# Fitting a helical minibinder to a DUF4625 surface

The site on this DUF4625 domain-containing protein posed a mixed chemical problem. Its loops and short helices set hydrophobic side chains beside charged residues and exposed backbone, so a binder had to cover nonpolar surface while compensating polar groups for the water they lost.

Target sequence: MRMKLIIGSALLLLTCSCHQKTIGYLLTEDAGYLPDTMVIRKTLDPKLDSIRIESRAPWVSLAMQGYEGTELIVFSIENVTSTAGEEAIRYFKENLSIRGAGTMLFPIDNDAVPGRYVVSVRLTNPGYTQVVNNAFTFVVEP

Starting binder, 66 residues in three helices: SEQEAKWMIQNVLDMVHEEYPEVEIEVLLEFAKEVLDENQGQITMNKFLEELMKKAEAEAEALANQ

The predicted pose of the binder on its target:
Amino acid sequence: MRMKLIIGSALLLLTCSCHQKTIGYLLTEDAGYLPDTMVIRKTLDPKLDSIRIESRAPWVSLAMQGYEGTELIVFSIENVTSTAGEEAIRYFKENLSIRGAGTMLFPIDNDAVPGRYVVSVRLTNPGYTQVVNNAFTFVVEP
Amino acid sequence: SEQEAKWMIQNVLDMVHEEYPEVEIEVLLEFAKEVLDENQGQITMNKFLEELMKKAEAEAEALANQ
Repeated sequence: MRMKLIIGSALLLLTCSCHQKTIGYLLTEDAGYLPDTMVIRKTLDPKLDSIRIESRAPWVSLAMQGYEGTELIVFSIENVTSTAGEEAIRYFKENLSIRGAGTMLFPIDNDAVPGRYVVSVRLTNPGYTQVVNNAFTFVVEP
Repeated sequence: SEQEAKWMIQNVLDMVHEEYPEVEIEVLLEFAKEVLDENQGQITMNKFLEELMKKAEAEAEALANQ
């Protein structure tokens, strides 16, 4: 009977609407890093950097704090800005990686041009995208 | 992993040494060992940083009062 099919279809549409209404959220109003800056040294100190040298440890940020949302939350690099120029920015972006919870890594062996690199981070989950602008600064020393 | 634990230790040492450069690295390494032992080697990077900063701050204050 076609009327029963129409009623069944309407009920299905209503249940789909309820599902979308409760699908999730992503809040980043208070999100950020603490500390929000780190120095990348070109010359390593044999005492201070002994573990870095032995283990080939990258430069590693802490995890992002203060975000909240439905899992899974995927972190990606939205943008990098710097006065060091376009080629330096491209090199930095190509070598910067980000993991779950927003931990960023930059290789121990790098040719990054000295300068300040300001990073904006994108968070994505099902149904939402948020950007934390200017979330972290890497300072590459001469 | 064991490798990533070394990454955590090194980068936390960087952060603490930047804040308290007057504290010698050998002293910071000893403090780091103490914090790891107190937590049986099971500690987050954020908590490790917090605990090491407390020890370094106390040492910096002691040095300033000499």

All structures and effects on binding described here came from computation and were not measured. Each design was made from the running best, initially the starting binder, and its mutations were carried forward only if it took that place.

## 1. Asn11Tyr + His17Asn

Binder Asn11 hydrogen-bonded to target Arg52 and the backbone of Pro58 and Val60; binder His17 lay against target Leu48. With these mutations, the predicted interface became much weaker. Asn17 kept its neighbour, but Tyr11 rested on target Met38 and Val60 through Leu62 without those hydrogen bonds, probably a poor exchange.

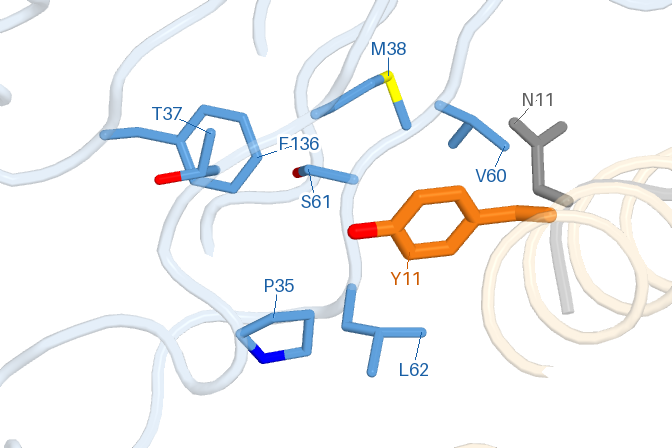
Asn11Tyr near target Met38, Val60 and Leu62, with the old side chain gray, the new one orange and target residues blue. Only one of the repeated predictions is pictured each time, with dashes for its possible hydrogen bonds; a bond that most other predictions lack is treated as absent in the text.

## 2. Glu4Phe + Gln10Glu + Leu13Phe

Binder Glu4 paired with target Arg99, Gln10 hydrogen-bonded to the target backbone at Leu48, Ile51 and Arg52, and binder Leu13 grazed that segment. Interaction was predicted to be strongly disfavoured. No reliable binding geometry emerged, possibly because glutamate cannot donate hydrogen bonds as glutamine does.

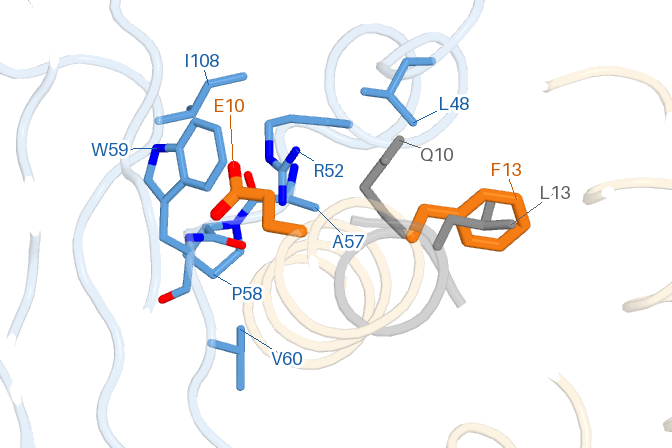
Gln10Glu and Leu13Phe laid onto the earlier design's pose, near target Leu48, Arg52 and Trp59.

## 3. Asp14Glu + Glu18Arg

Binder Asp14 formed salt bridges with target Arg41 and Arg52, whereas Glu18 had no steady partner. In the model, the pair seemed to hurt binding badly. Glu14 kept the bridges, and Arg18 paired with target Asp49 but also approached target Arg41, suggesting a cost in charge repulsion.

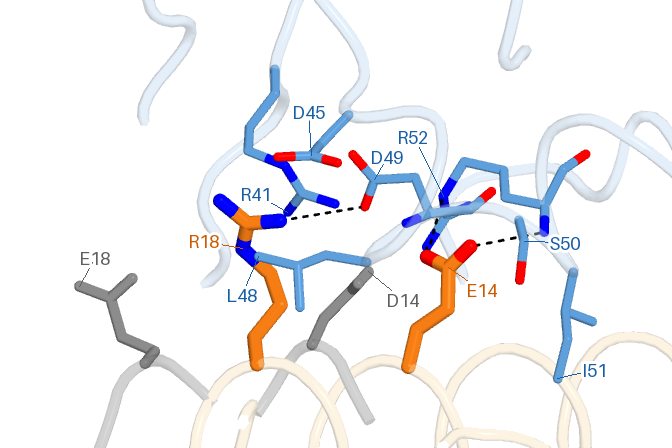
Asp14Glu and Glu18Arg among target Arg41, Asp49 and Arg52.

## 4. Asn11Gly + Ile25Pro

Binder Asn11 bonded to target Arg52 and nearby backbone, while Ile25 leaned on target Lys47 and Leu48. The computed result was improved binding, and this design became the running best. Gly11 lost the hydrogen bonds, but binder Met8 now reached target Val60 and Leu62. Pro25 kept isoleucine's partners and may have stiffened the start of the second helix, although neither mutation was tested alone.

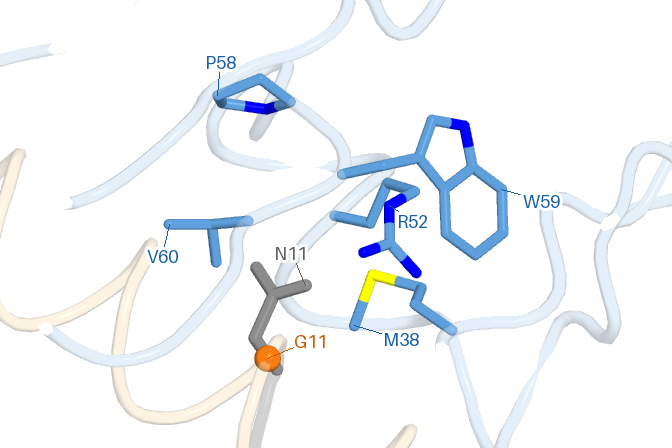
Asn11Gly beside target Arg52, Pro58 and Val60.

## 5. Glu4Ile + Leu49Val

Binder Glu4 made a salt bridge with target Arg99, and Leu49 skimmed target Leu34, Pro35 and Leu62. For predicted binding, the pair was detrimental. Val49 settled against target Leu62, but Ile4 could not replace the charge pairing, a plausible source of the loss.

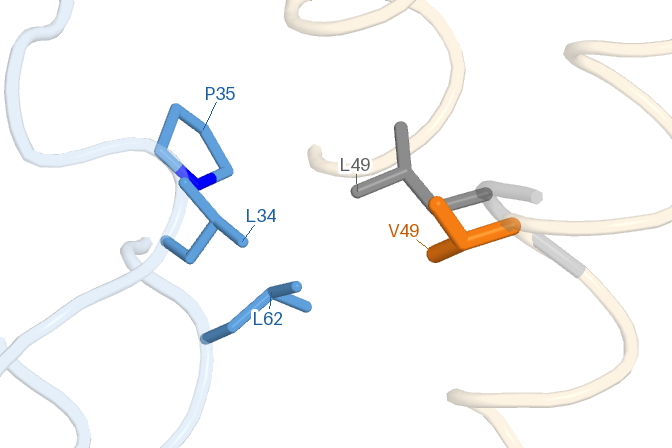
Leu49Val beside target Leu34, Pro35 and Leu62.

## 6. Trp7Phe + Met15Glu + Met45Asp

Binder Trp7 covered target Ala57, Pro58 and Leu105. Met15 lay on target Pro35, Met38, Ser61 and Leu62, the last also brushed by Met45. Predicted binding moved sharply downward. Phe7 retained its partners and Asp45 bonded to the backbone of target Ala63, but Glu15 kept only Pro35. Placing carboxylates against this largely nonpolar patch probably carried a desolvation cost.

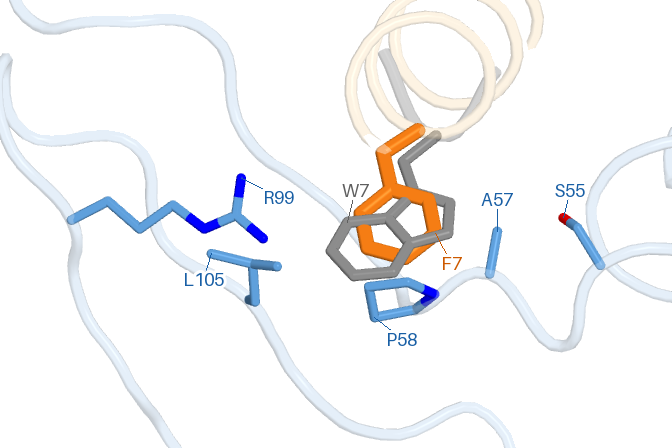
Trp7Phe near target Ala57, Pro58 and Leu105.

## 7. Gln10Glu + Pro25Gln

Binder Gln10 engaged the target backbone around Ile51, and Pro25 rested on target Lys47 and Leu48. The modelled interface became far weaker. The binder could not be placed reliably, as in the earlier Gln10Glu design, which cast suspicion on the loss of the amide.

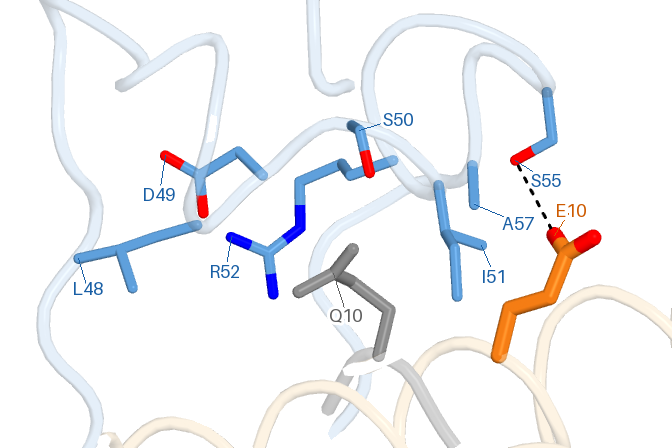
Gln10Glu near target Leu48, Ile51 and Arg52.

## 8. Gly11Asn + Glu26Asp + Leu49Tyr

Binder Gly11 scarcely met target Met38 and Val60, Glu26 paired with target Lys47, and Leu49 only skimmed the patch around target Pro35. Interaction was predicted to be favoured, making this the running best. Asn11 recovered its hydrogen bonds, Asp26 had no lasting contact, and Tyr49 lay against target Pro35 and Leu62. The larger ring plausibly filled space that leucine had left, though the restored amide may also have contributed.

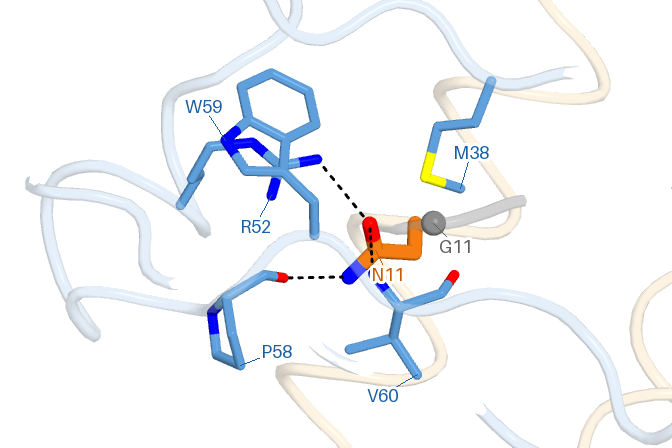
Gly11Asn beside target Arg52, Pro58, Trp59 and Val60.

## 9. Met15Phe + Pro25Ile

Binder Met15 touched target Pro35, Ser61 and Leu62, and Pro25 touched target Lys47 and Leu48. The mutations seemed neutral for computed binding. Phe15 added target Met38 and Ile25 kept proline's partners, suggesting that both positions accepted other nonpolar shapes.

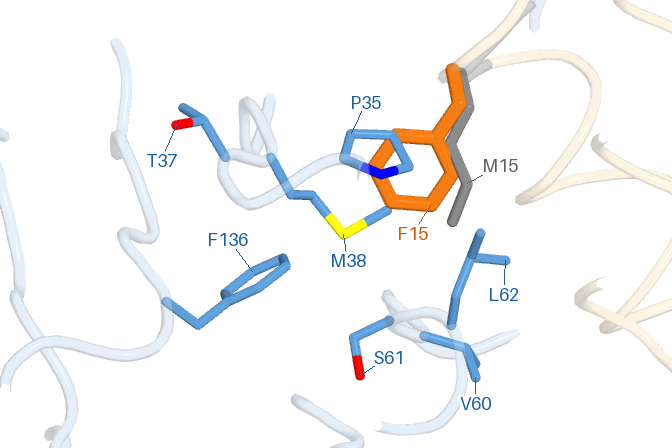
Met15Phe among target Pro35, Met38, Ser61 and Leu62.

## 10. Asn11Arg + Leu29Tyr + Asn46Glu

Binder Asn11 bonded to the target backbone at Pro58 and Val60, as Asn46 did at Ala63; binder Leu29 grazed target Ile51. The prediction was poorer binding. Arg11 reached the backbone of target Thr37, and Tyr29 that of target Leu48, Ser50 and Ile51. These new hydrogen bonds apparently did not repay those the asparagines had made.

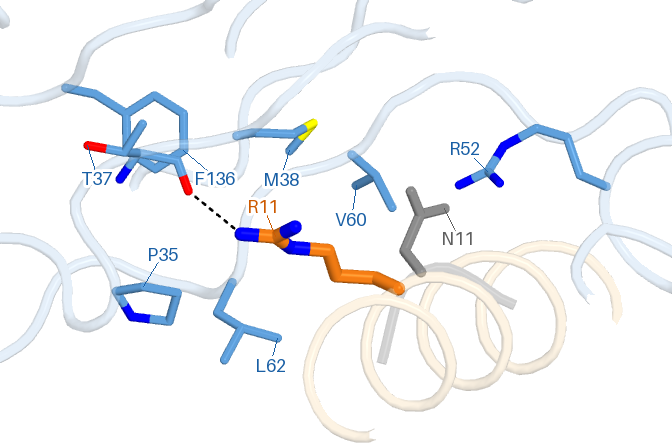
Asn11Arg near target Thr37, Met38, Arg52 and Val60.

## 11. Ala32Val + Asn39Tyr

Neither Ala32 nor Asn39, in the binder's second helix, had a steady target partner. For predicted binding, the pair was neutral. Their replacements also stayed clear of the target, which probably explained the indifference.

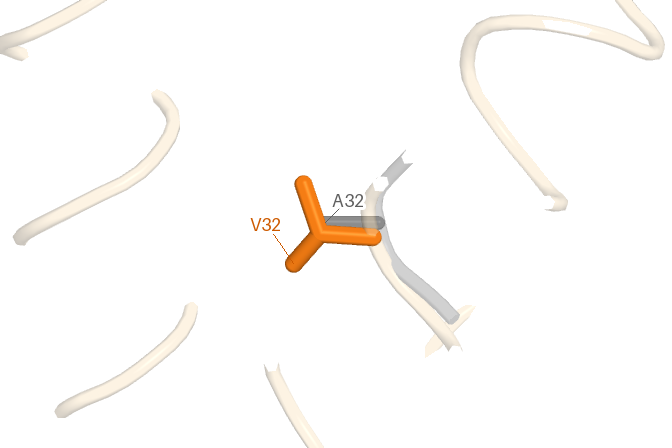
Ala32Val, with no target residue near enough to draw.

## 12. Asn11Lys + Pro25Arg

Binder Asn11 bridged target Arg52 and the backbone around Trp59, while Pro25 sat on target Lys47 and Leu48. Computed binding fell steeply. Arg25 gained hydrogen bonds, but Lys11 bonded only to target Val60, and binder Asp14 lost its bridge to target Arg41. Added positive charge may have suited these basic surroundings poorly.

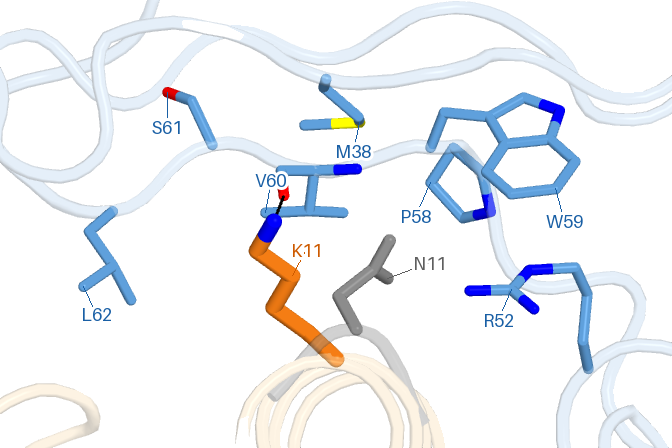
Asn11Lys near target Arg52, Val60 and Ser61.

## 13. Gln10Phe + Asn11Asp + Pro25Lys

Binder Gln10 and Asn11 both hydrogen-bonded to target backbone, and Pro25 adjoined target Lys47 and Leu48. The predicted interface became much weaker. Its geometry was too uncertain to assign contacts, but removing both amide donors was a likely cause.

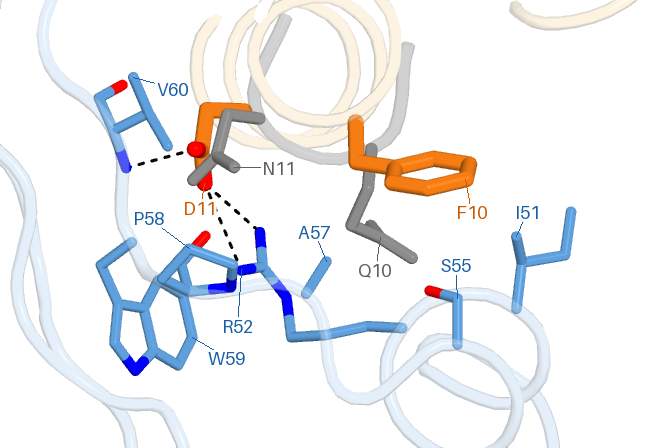
Asn11Asp and Gln10Phe near target Ile51, Arg52 and Val60.

## 14. Asn11Asp + Asp14Met + Met45Ile

Binder Asn11 and Asp14 shared target Arg52, with Asp14 also holding target Arg41; Met45 covered target Val60 through Leu62. Interaction was computed to be heavily disfavoured. No dependable arrangement was found, perhaps because the polar network around the arginines had been disrupted.

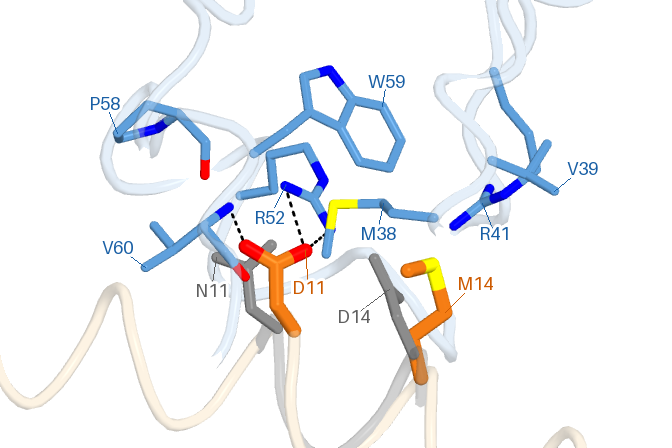
Asn11Asp and Asp14Met near target Arg41, Arg52 and Trp59.

## 15. Glu18Ile + Tyr49Leu

Binder Glu18 lacked a regular partner, while Tyr49 covered target Pro35 and Leu62. The pair seemed to hurt modelled binding greatly. Ile18 found target Val39, but Leu49 made only glancing contact, and binder Met45 lost target Val60 and Ser61. This suggested that tyrosine had helped to seat the third helix.

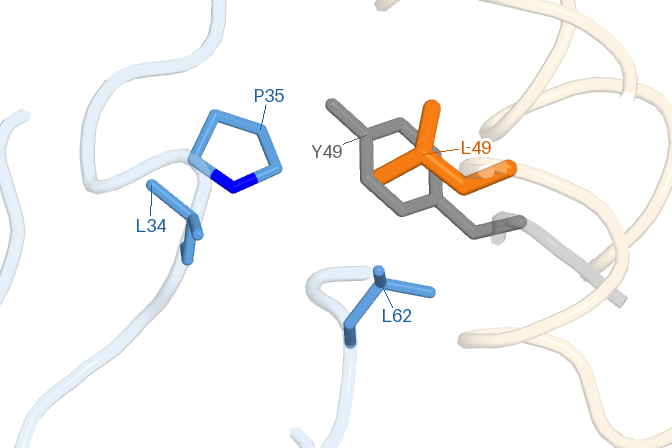
Tyr49Leu beside target Leu34, Pro35 and Leu62.

## 16. Lys6Glu + Trp7Phe + Leu13Ile

Binder Lys6 lay along target Ile51 and Ser55, Trp7 covered target Ala57, Pro58 and Leu105, and Leu13 brushed target Leu48 and Ile51. Predicted binding was essentially unaffected. Glu6 kept its partners despite the reversed charge, Phe7 gave up Leu105, and Ile13 remained marginal, so these positions appeared tolerant.

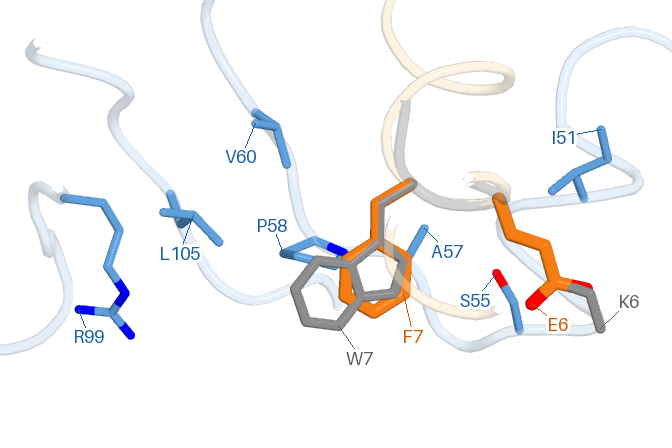
Trp7Phe and Lys6Glu near target Ile51, Ser55, Pro58 and Leu105.

## 17. Asn11Asp + Asp14Asn + Leu29Met

Binder Asn11 bonded to target Arg52, Pro58 and Val60, Asp14 paired with target Arg41 and Arg52, and Leu29 hardly reached target Ile51. For computed binding, the combination was highly detrimental. Asp11 formed a salt bridge with Arg52 but lost the Pro58 bond, Asn14 offered only hydrogen bonds, and Met29 met target Lys47. The amide and the acid were apparently not interchangeable.

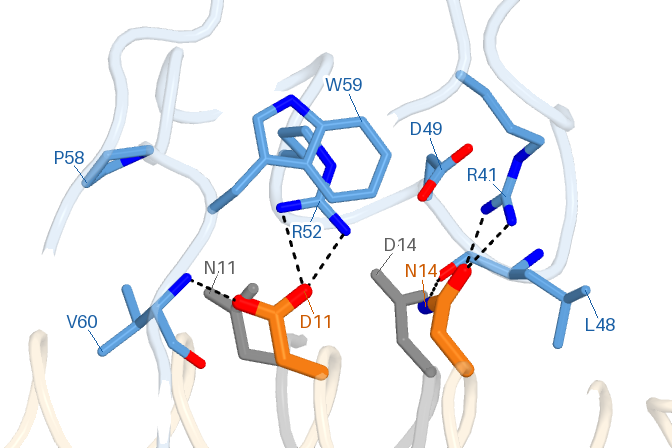
Asn11Asp and Asp14Asn among target Arg41, Arg52, Pro58 and Val60.

## 18. Gln10Leu + Asp14Glu

Binder Gln10 bonded to the target backbone at Leu48, Ile51 and Arg52, and Asp14 bridged target Arg41 and Arg52. Predicted binding moved downward. Glu14 preserved the salt bridges, while Leu10 touched Ile51 and Arg52 without hydrogen bonding. Either the missing amide or the longer acid could have been responsible.

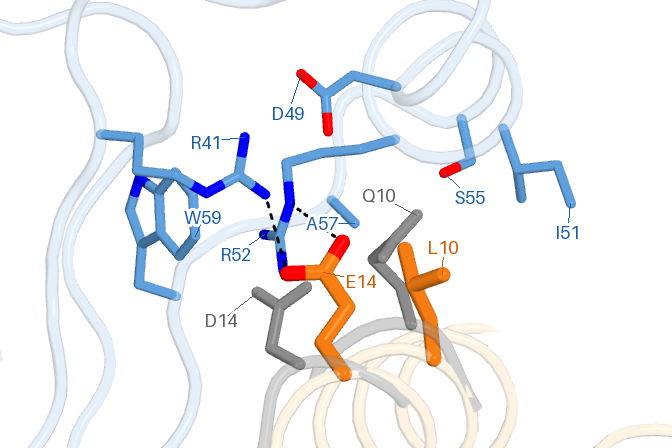
Gln10Leu and Asp14Glu near target Arg41, Ile51 and Arg52.

## 19. Asn46Leu + Tyr49Met

Binder Asn46 hydrogen-bonded to the backbone of target Ala63, and Tyr49 rested on target Pro35 and Leu62. The modelled interface became far weaker. Met49 kept tyrosine's partners, but Leu46 lost the hydrogen bond and binder Met45 left target Val60 and Ser61, consistent with a loosened third helix.

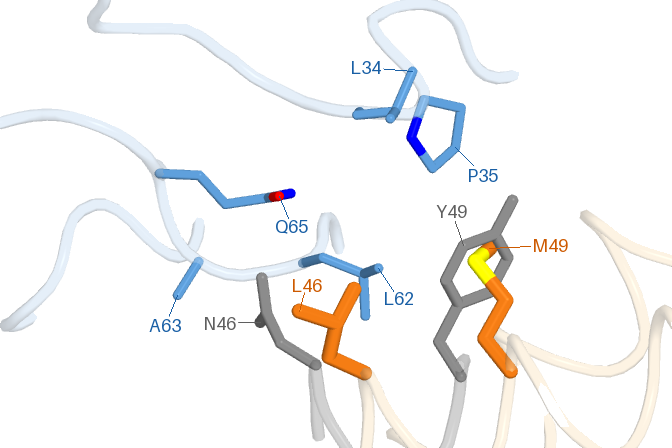
Tyr49Met and Asn46Leu near target Pro35, Leu62 and Ala63.

## What this target wanted from a binder

Design 8 was the best overall, with predicted binding far better than at the start. It carried Ile25Pro + Glu26Asp + Leu49Tyr, binder Asn11 having been removed and then restored.

Final sequence: SEQEAKWMIQNVLDMVHEEYPEVEPDVLLEFAKEVLDENQGQITMNKFYEELMKKAEAEAEALANQ

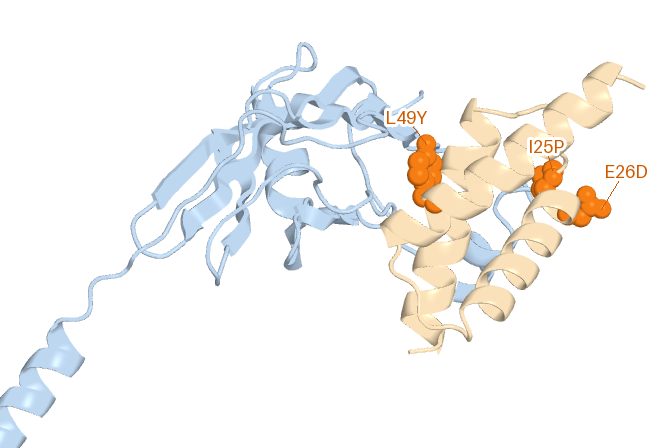
The final complex, with the target pale blue, the binder pale orange and side chains that differ from the start as orange spheres.

The predictions favoured a polar centre on the binder's first helix: amides at Gln10 and Asn11 to meet target backbone, and a short acid at Asp14 between target Arg41 and Arg52. Every design that altered position 10 or 14 fared worse. At position 11, glycine appeared in an improved design, whereas bulky or charged residues appeared only in poorer ones.

Around that centre, the predictions favoured an aromatic ring at binder position 7 and nonpolar side chains at 15 and 25. On the third helix they favoured Met45 and Tyr49 over the patch around target Leu62, with Asn46 bonding to the target backbone at Ala63.

The changes to avoid were acids on that nonpolar patch, positive charges near the target's arginines, and replacement of backbone-binding amides by acids or large hydrophobic groups. Because mutations always came in combination, each of these preferences remained an inference.